The target is a HIT domain-containing protein from the Parcubacteria group.

Target sequence: MSCIFCKIVKKEIPSDVVYEDEEILGFKDVNPEAPVHLLFVPKKHIEWTDKLSEKDLFFLAKLLSIAKKVAIEKNIFKACKFIFNVGNTGDILHIHLHLLGGWKEKIPRHNI

Starting antibody Fv, numbered sequentially along each chain: VH: QVQLQESGPGLVKPSETLSLTCTVSGFLSSFHFKHWVRQAPGKGLEWLGVILDPDIIKYNTPFTSRLTISVDTSKNQFSLKLSSVTAADTAVYYCARATLDDDVHWGQGTLVTVSS VL: EIVLTQSPDFQSVTPKEKVTITCRASQSVSKYLHWYQQKPDQSPKLLIKHASTLESGIPSRFSGSGSGTDFTLTINSLEAEDAATYYCQQLYKFPWTFGQGTKLEIK

The two are predicted to dock like this:
Amino acid sequence: MSCIFCKIVKKEIPSDVVYEDEEILGFKDVNPEAPVHLLFVPKKHIEWTDKLSEKDLFFLAKLLSIAKKVAIEKNIFKACKFIFNVGNTGDILHIHLHLLGGWKEKIPRHNI
Amino acid sequence: QVQLQESGPGLVKPSETLSLTCTVSGFLSSFHFKHWVRQAPGKGLEWLGVILDPDIIKYNTPFTSRLTISVDTSKNQFSLKLSSVTAADTAVYYCARATLDDDVHWGQGTLVTVSS
Amino acid sequence: EIVLTQSPDFQSVTPKEKVTITCRASQSVSKYLHWYQQKPDQSPKLLIKHASTLESGIPSRFSGSGSGTDFTLTINSLEAEDAATYYCQQLYKFPWTFGQGTKLEIK
Repeated sequence: MSCIFCKIVKKEIPSDVVYEDEEILGFKDVNPEAPVHLLFVPKKHIEWTDKLSEKDLFFLAKLLSIAKKVAIEKNIFKACKFIFNVGNTGDILHIHLHLLGGWKEKIPRHNI
Repeated sequence: QVQLQESGPGLVKPSETLSLTCTVSGFLSSFHFKHWVRQAPGKGLEWLGVILDPDIIKYNTPFTSRLTISVDTSKNQFSLKLSSVTAADTAVYYCARATLDDDVHWGQGTLVTVSS
Repeated sequence: EIVLTQSPDFQSVTPKEKVTITCRASQSVSKYLHWYQQKPDQSPKLLIKHASTLESGIPSRFSGSGSGTDFTLTINSLEAEDAATYYCQQLYKFPWTFGQGTKLEIK
């Protein structure tokens, strides 16, 4: 399967990495919708399905934990959004968490 | 190779706290599922709980008021404390570590006897 | 809580025979079911993960099948060293329960 996030994880496509550990990669969105717009992805290709186990969800909580820590480090935690696009709301099925923040004045009401 | 070893007192008095430590040789990370499982003599396996990191923990329902699982990744260790023990808590206690892809390693187990 | 019921509880078996052990879940666990082997005085050993994936280093005489609520562990030519207690475990929903166990003895 051709997945752009899998290619980024394998370093086949360049990215601006801001976080990496053994299971998670965090990088800048190339078309940012906020002053800070980061994506956090599991290195394993996982898609949202109605059959995901609580084991999978327990693991995916790490995405939120890491996004929170990065938001605190960047001083955006008090005004940020954590967004998952599930199913047909996005073009990429590989699970990814958007971290959006850093607005100085007006915070947008729309989602990506 | 990953090896796990349980350690702690083998005898605990009723009403006291059972305390065990699992030492992992090799790599232990906050992405590893770190389990405690026990087995009463002659009985089946009973899952006690799991920890990824201090913020991401789940306990089996009967134990939520008595059980604490903790981790110290700098020492490659995770621990179990079970308070207010009775004879029903006598069991072999196992630690186990699994990756997301279910590469699972178990300790050899340690018998803990609760007796006066 | 999801209850896993294994069958049979106990079976005495002649070497070279085919053995079938079942695990029935009280509600669907999809394919999130593991099979463990436990020999006397030893820790559990993972045999099959995700219902049907054979763990590295496990003999090919072991196989697993099923999804949802009904699962089967098969040993296609029993050997003497297969005398053990076998457990299923589900990881679909907390708590991650085990079945009650199936003890196999060699006759």

All structures and binding outcomes described here are computed predictions, not measurements.

The first mutant, heavy-chain F27→M, leaves predicted affinity about level. The phenylalanine in CDR-H1 rests against target E22, whereas methionine hardly reaches it, so this contact seems to contribute little.

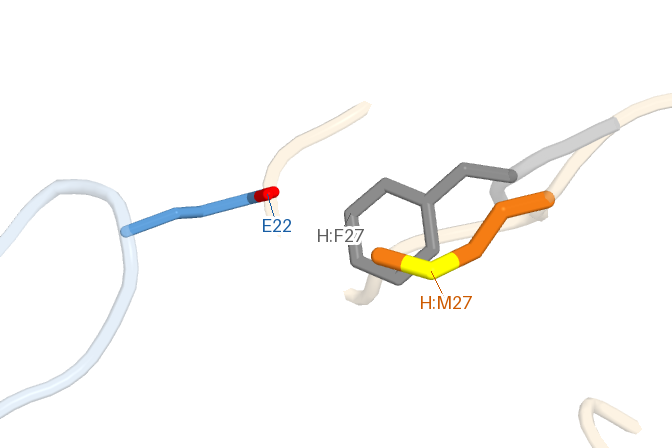
Heavy-chain F27→M beside target E22, with the old side chain gray, the new one orange and the target blue. In every panel, a dashed line is a polar contact in that particular model; a bond that most other predictions lack is treated as absent in the text.

Heavy-chain L100→Q, in CDR-H3, roughly ties with the parent sequence in the prediction. Both residues lie against target F59 and hydrogen-bond to target K55 through their backbone. Glutamine apparently has enough aliphatic length to stand in for leucine.

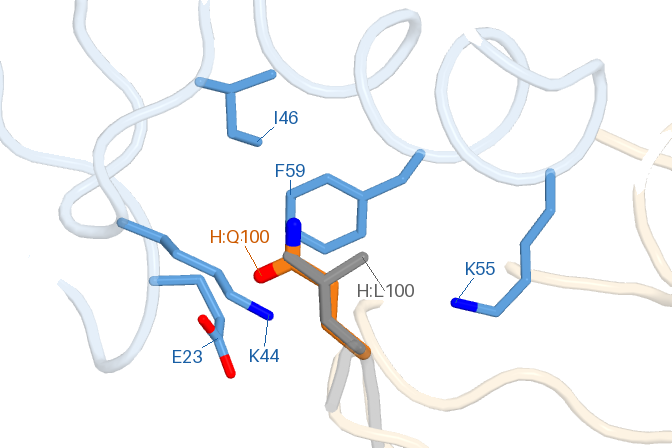
Heavy-chain L100→Q near target K55 and F59.

With light-chain Y32→D, predicted affinity is essentially unchanged. The CDR-L1 tyrosine contacts target S53 and hydrogen-bonds to target D56, while aspartate only grazes S53. The tyrosine's interactions therefore look dispensable.

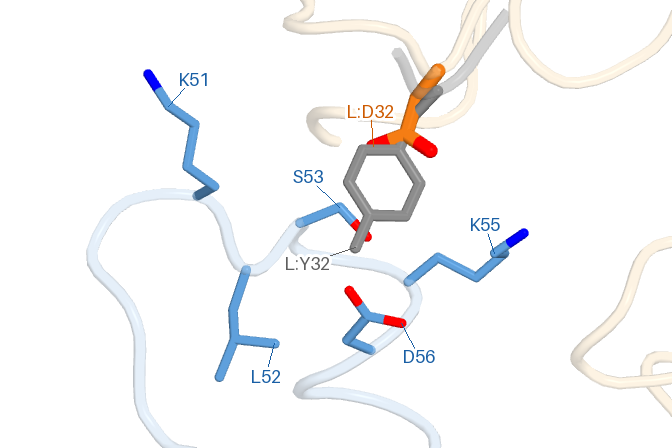
Light-chain Y32→D near target S53 and D56.

Pairing heavy-chain F31→E with light-chain Y92→R lowers predicted affinity. Heavy-chain F31 sits among target D21, E22, E23, I24, F59 and K62, and light-chain Y92 lies on target S53 and shares a backbone hydrogen bond with E54. The mutant cannot be placed reliably. Glutamate may be repelled by the three acidic target residues, but either change could be responsible.

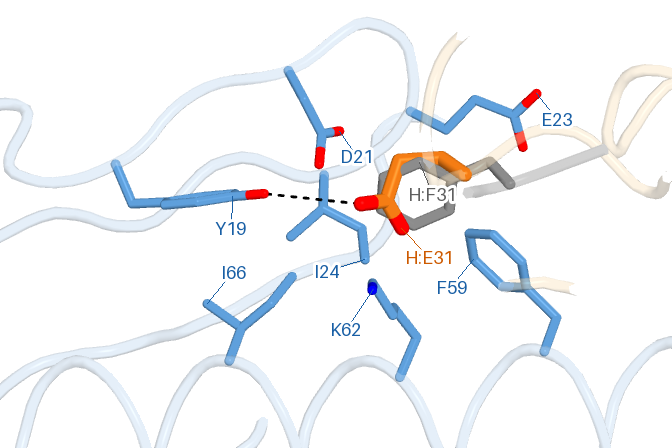
Heavy-chain F31→E among target D21, E23, I24, F59 and K62.

The mutant carrying heavy-chain V50→L and D53→W comes out far behind in the prediction. In the parent sequence, the valine touches target F58 and the aspartate forms a salt bridge with target K62. Tryptophan cannot supply that charge, and the larger residues may crowd CDR-H2, although there is no dependable model of the complex to confirm either idea.

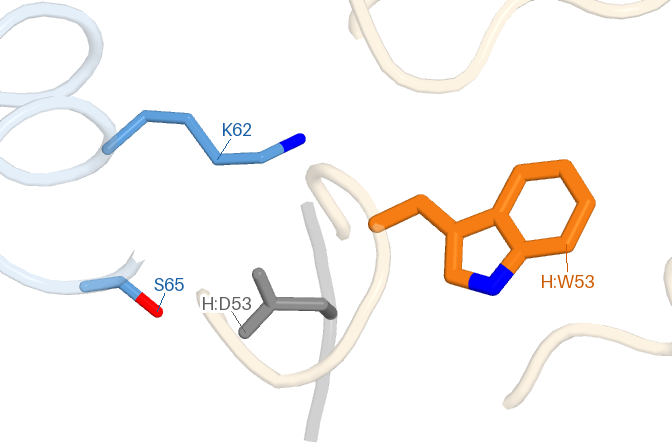
Heavy-chain D53→W beside target K62 and S65.

When heavy-chain S29→H accompanies light-chain F94→K, predicted affinity falls steeply. The serine hydrogen-bonds to target E22, and the CDR-L3 phenylalanine leans on target E54 and F58. Lysine is plausibly a poor partner for the F58 ring, but the mutant's placement is uncertain and the two effects cannot be separated.

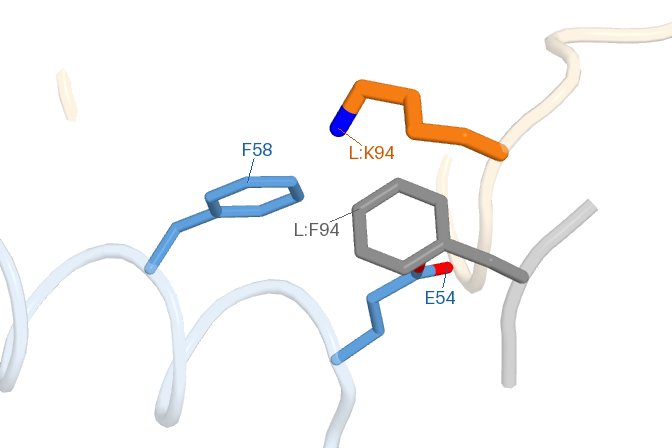
Light-chain F94→K beside target E54 and F58.

Heavy-chain L100→Y comes out far ahead in the prediction and is carried into the parent sequence. Tyrosine keeps leucine's backbone bond to target K55 and its contact with F59, and adds packing against target K44, I46, K55 and D56, with a hydrogen bond to D56. The ring appears to fill space that leucine and glutamine leave empty, while presenting a hydroxyl suited to the carboxylate.

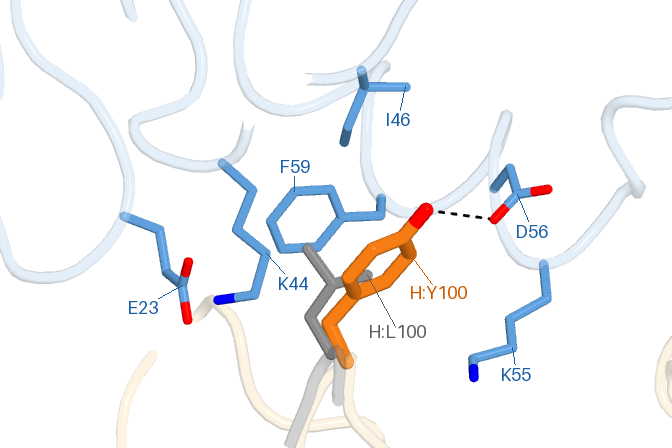
Heavy-chain L100→Y among target K44, I46, K55, D56 and F59.

Light-chain L91→H falls behind the new parent sequence in the prediction. Leucine lies along target K55, whereas histidine merely brushes target S53. Light-chain F94 gains contact with K55, but light-chain W96 loses it, and heavy-chain V50 parts from target F58. The polar ring seems to unsettle the packing around the lysine's aliphatic stem.

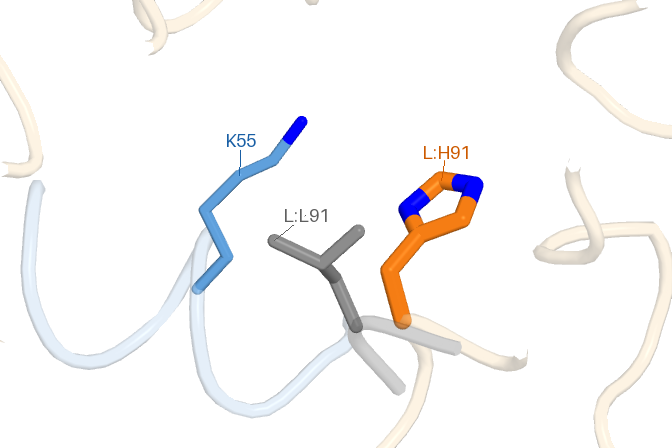
Light-chain L91→H beside target K55.

After heavy-chain Y100→A, predicted affinity drops sharply. Alanine retains the backbone bond to target K55 and still touches F59, but gives up the remaining packing and the hydrogen bond to target D56. This supports the view that the tyrosine's advantage lies in its side chain's reach.

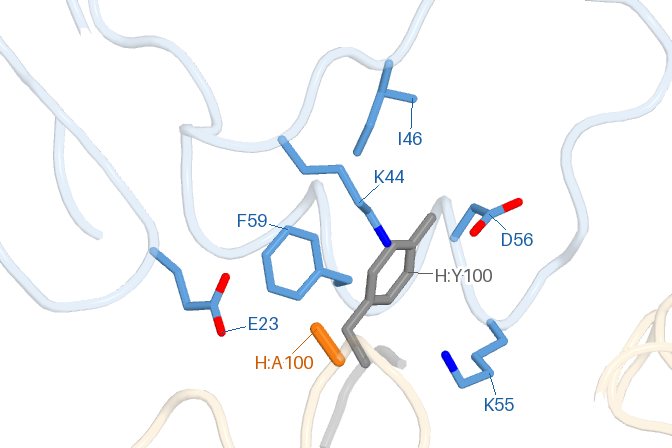
Heavy-chain Y100→A among target K44, I46, K55, D56 and F59.

Together, heavy-chain F31→V and light-chain F94→I come out behind in the prediction. Valine no longer reaches target I24 or F59, and isoleucine keeps only the backbone bond to target E54, losing the packing on E54 and F58. A new hydrogen bond from heavy-chain H32 to target E22 evidently does not compensate. The loss of either aromatic ring could explain the result.

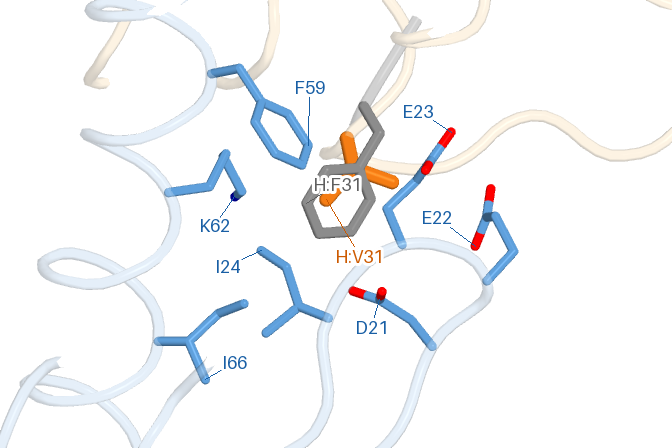
Heavy-chain F31→V among target D21, E22, E23, I24, F59 and K62.

Heavy-chain L52→K produces a large fall in predicted affinity. The CDR-H2 leucine sits against target F58 and K62, and no trustworthy binding geometry emerges for lysine. A positive charge is probably unwelcome in a nonpolar contact beside target K62.

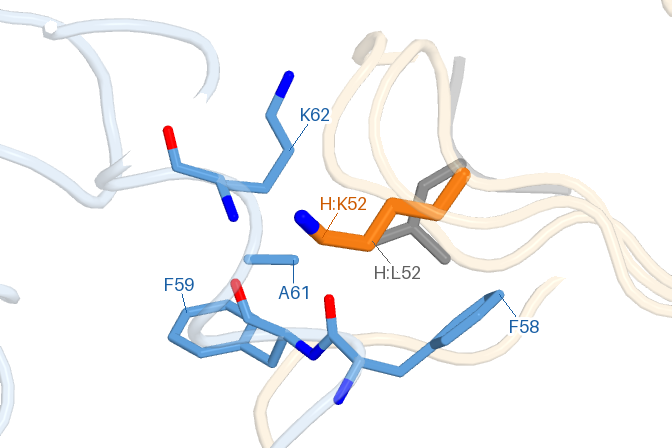
Heavy-chain L52→K, overlaid on the pose of the parent sequence, near target F58, F59, A61 and K62.

With heavy-chain F31→Y, predicted affinity rises, and this mutant becomes the parent sequence. Tyrosine preserves all of phenylalanine's packing and adds a hydrogen bond to target D21, although heavy-chain L52 loses touch with target K62. The gain likely reflects a match to a mixed site, with the ring serving target I24 and F59 and the hydroxyl serving the acidic edge.

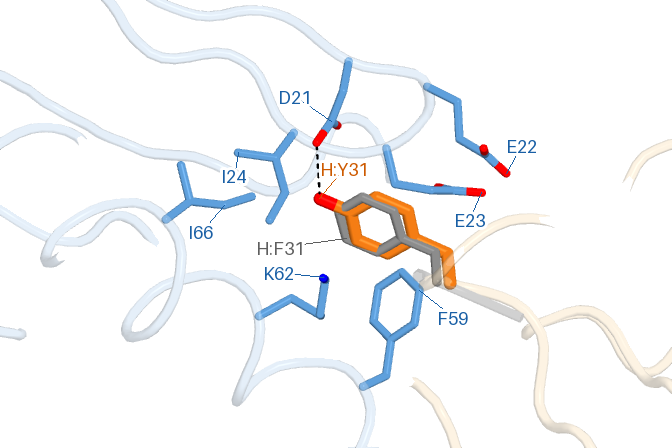
Heavy-chain F31→Y among target D21, E22, E23, I24, F59 and K62.

Heavy-chain Y31→Q lands far behind in the prediction. Glutamine also hydrogen-bonds to target D21, and heavy-chain L52 regains target K62, but the packing against target E22, I24 and F59 disappears. The hydrogen bond seems insufficient without the ring.

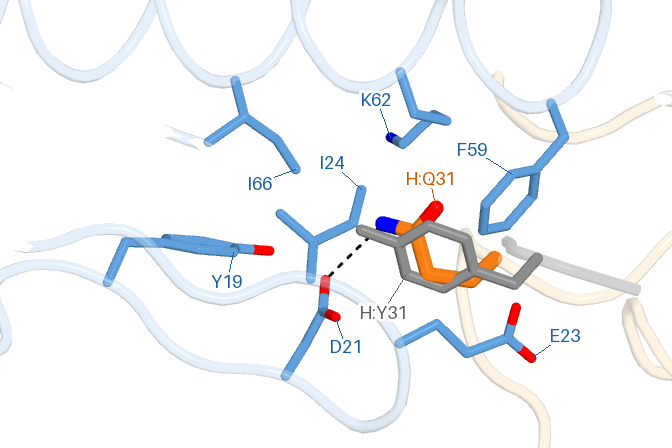
Heavy-chain Y31→Q among target D21, E23, I24, F59 and K62.

For heavy-chain F33→H, predicted affinity falls a long way. Phenylalanine nestles against target K55, F58 and F59, while the histidine mutant is too uncertainly positioned to assign contacts. A smaller, more polar ring presumably suits the two target phenylalanines poorly.

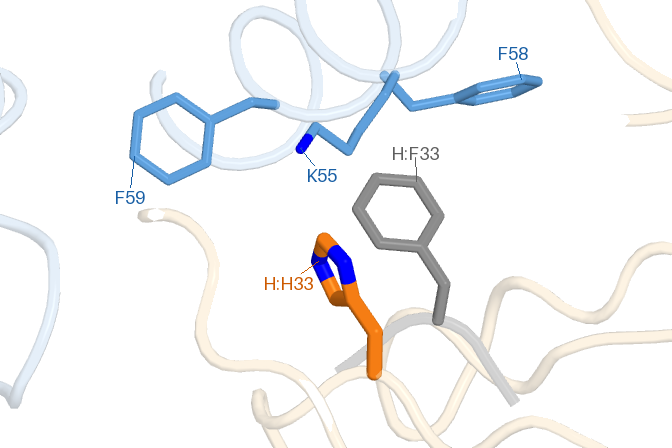
Heavy-chain F33→H beside target K55, F58 and F59.

Light-chain Y32→T combined with light-chain W96→F comes out ahead in the prediction, and both changes enter the parent sequence. Threonine gives up tyrosine's interactions with target D56 and scarcely meets S53, while phenylalanine contacts target K55 as tryptophan does. These contacts do not explain the gain, and neither change can be credited alone.

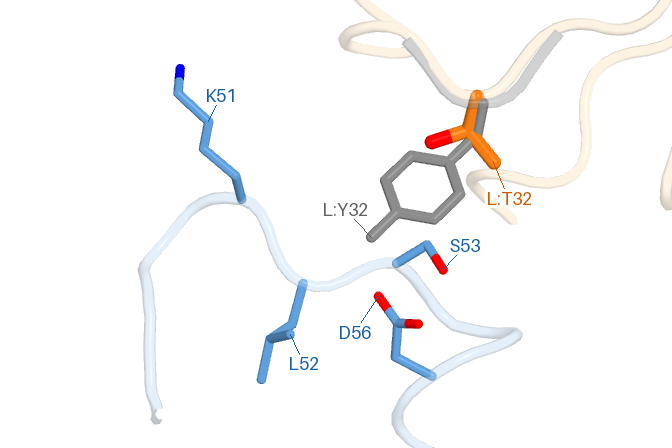
Light-chain Y32→T near target S53 and D56.

Heavy-chain Y100→W reduces predicted affinity. Tryptophan keeps the hydrogen bonds to target K55 and D56 and still meets K44, I46 and F59, but it no longer packs against K55 or D56. The bulkier indole may fit this site less closely than tyrosine does.

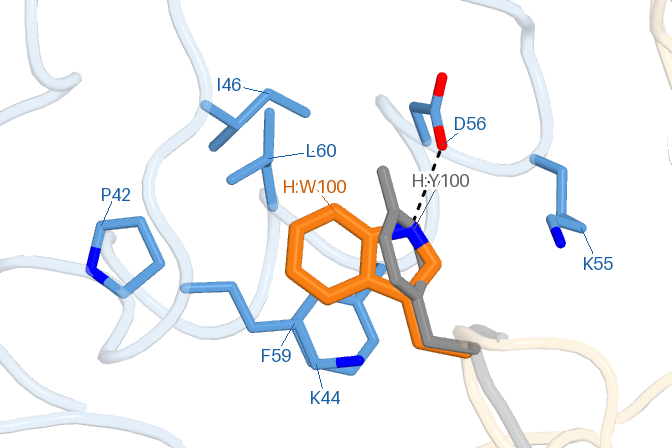
Heavy-chain Y100→W among target K44, I46, K55, D56 and F59.

Heavy-chain F33→Y and K58→I together finish about even in the prediction, so the parent sequence stands. Tyrosine gains a hydrogen bond to the backbone of target K55 but loses target F59, and heavy-chain Y100 stops packing against K55. Isoleucine touches target F58 as the lysine does. The gains and losses may cancel.

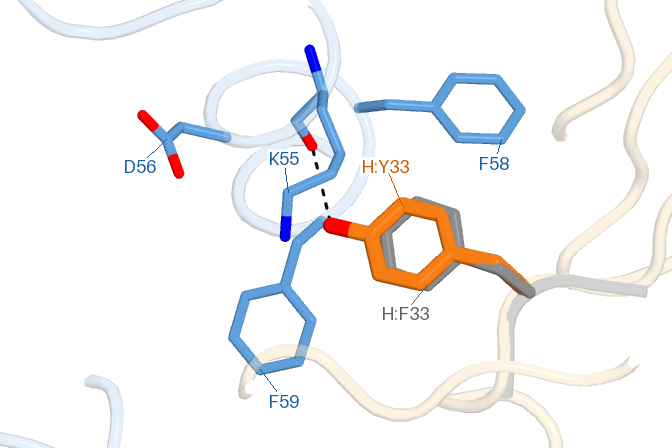
Heavy-chain F33→Y near target K55, D56, F58 and F59.

Heavy-chain L52→H comes out far behind in the prediction. Leucine now contacts only target F58, whereas histidine also reaches target F59 and K62, so lost contact is not the explanation. As with lysine here, a polar side chain may be costly to bury.

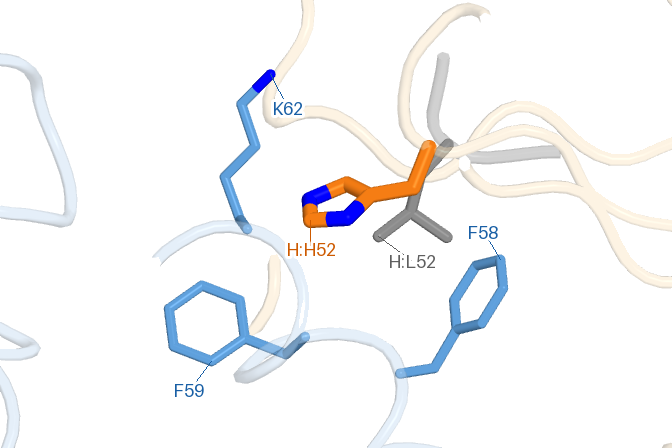
Heavy-chain L52→H beside target F58, F59 and K62.

The best design overall carries heavy-chain F31→Y and L100→Y with light-chain Y32→T and W96→F. It comes out far ahead of the starting antibody in the prediction, and its interface is modelled with confidence.

Final sequence: VH: QVQLQESGPGLVKPSETLSLTCTVSGFLSSYHFKHWVRQAPGKGLEWLGVILDPDIIKYNTPFTSRLTISVDTSKNQFSLKLSSVTAADTAVYYCARATYDDDVHWGQGTLVTVSS VL: EIVLTQSPDFQSVTPKEKVTITCRASQSVSKTLHWYQQKPDQSPKLLIKHASTLESGIPSRFSGSGSGTDFTLTINSLEAEDAATYYCQQLYKFPFTFGQGTKLEIK

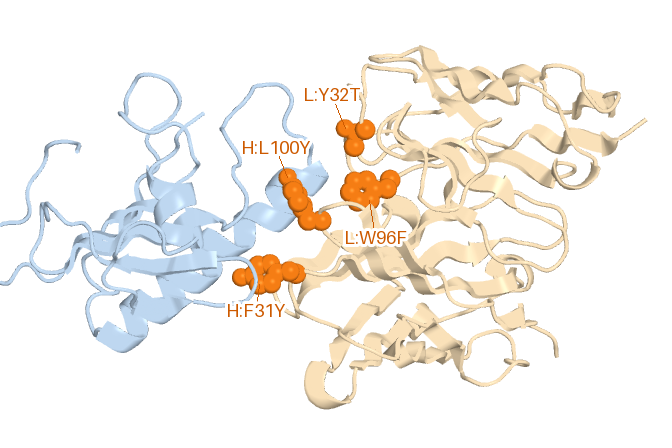
The final complex, with the target pale blue, the antibody pale orange and the side chains that differ from the start shown as orange spheres.

Against this target, the predictions favor aromatic and aliphatic packing around target K55, F58 and F59, bordered by polar partners. Tyrosine is the best residue tried at heavy-chain positions 31 and 100, where it combines broad packing with hydrogen bonds to target D21 and D56, respectively. Heavy-chain position 33 suits phenylalanine and appears to tolerate tyrosine, while heavy-chain 52 and light-chain 91 favor leucine. The best model also retains light-chain F94 against target E54 and F58, and salt bridges from heavy-chain D53, D101 and D102 to target K62, K44 and K55, respectively, although no mutant tests these individually.

Heavy-chain 27 and light-chain 32 appear more permissive. The predictions argue against removing the ring at heavy-chain 31 or 100, enlarging the latter to tryptophan, placing histidine at heavy-chain 33 or light-chain 91, and placing histidine or lysine at heavy-chain 52.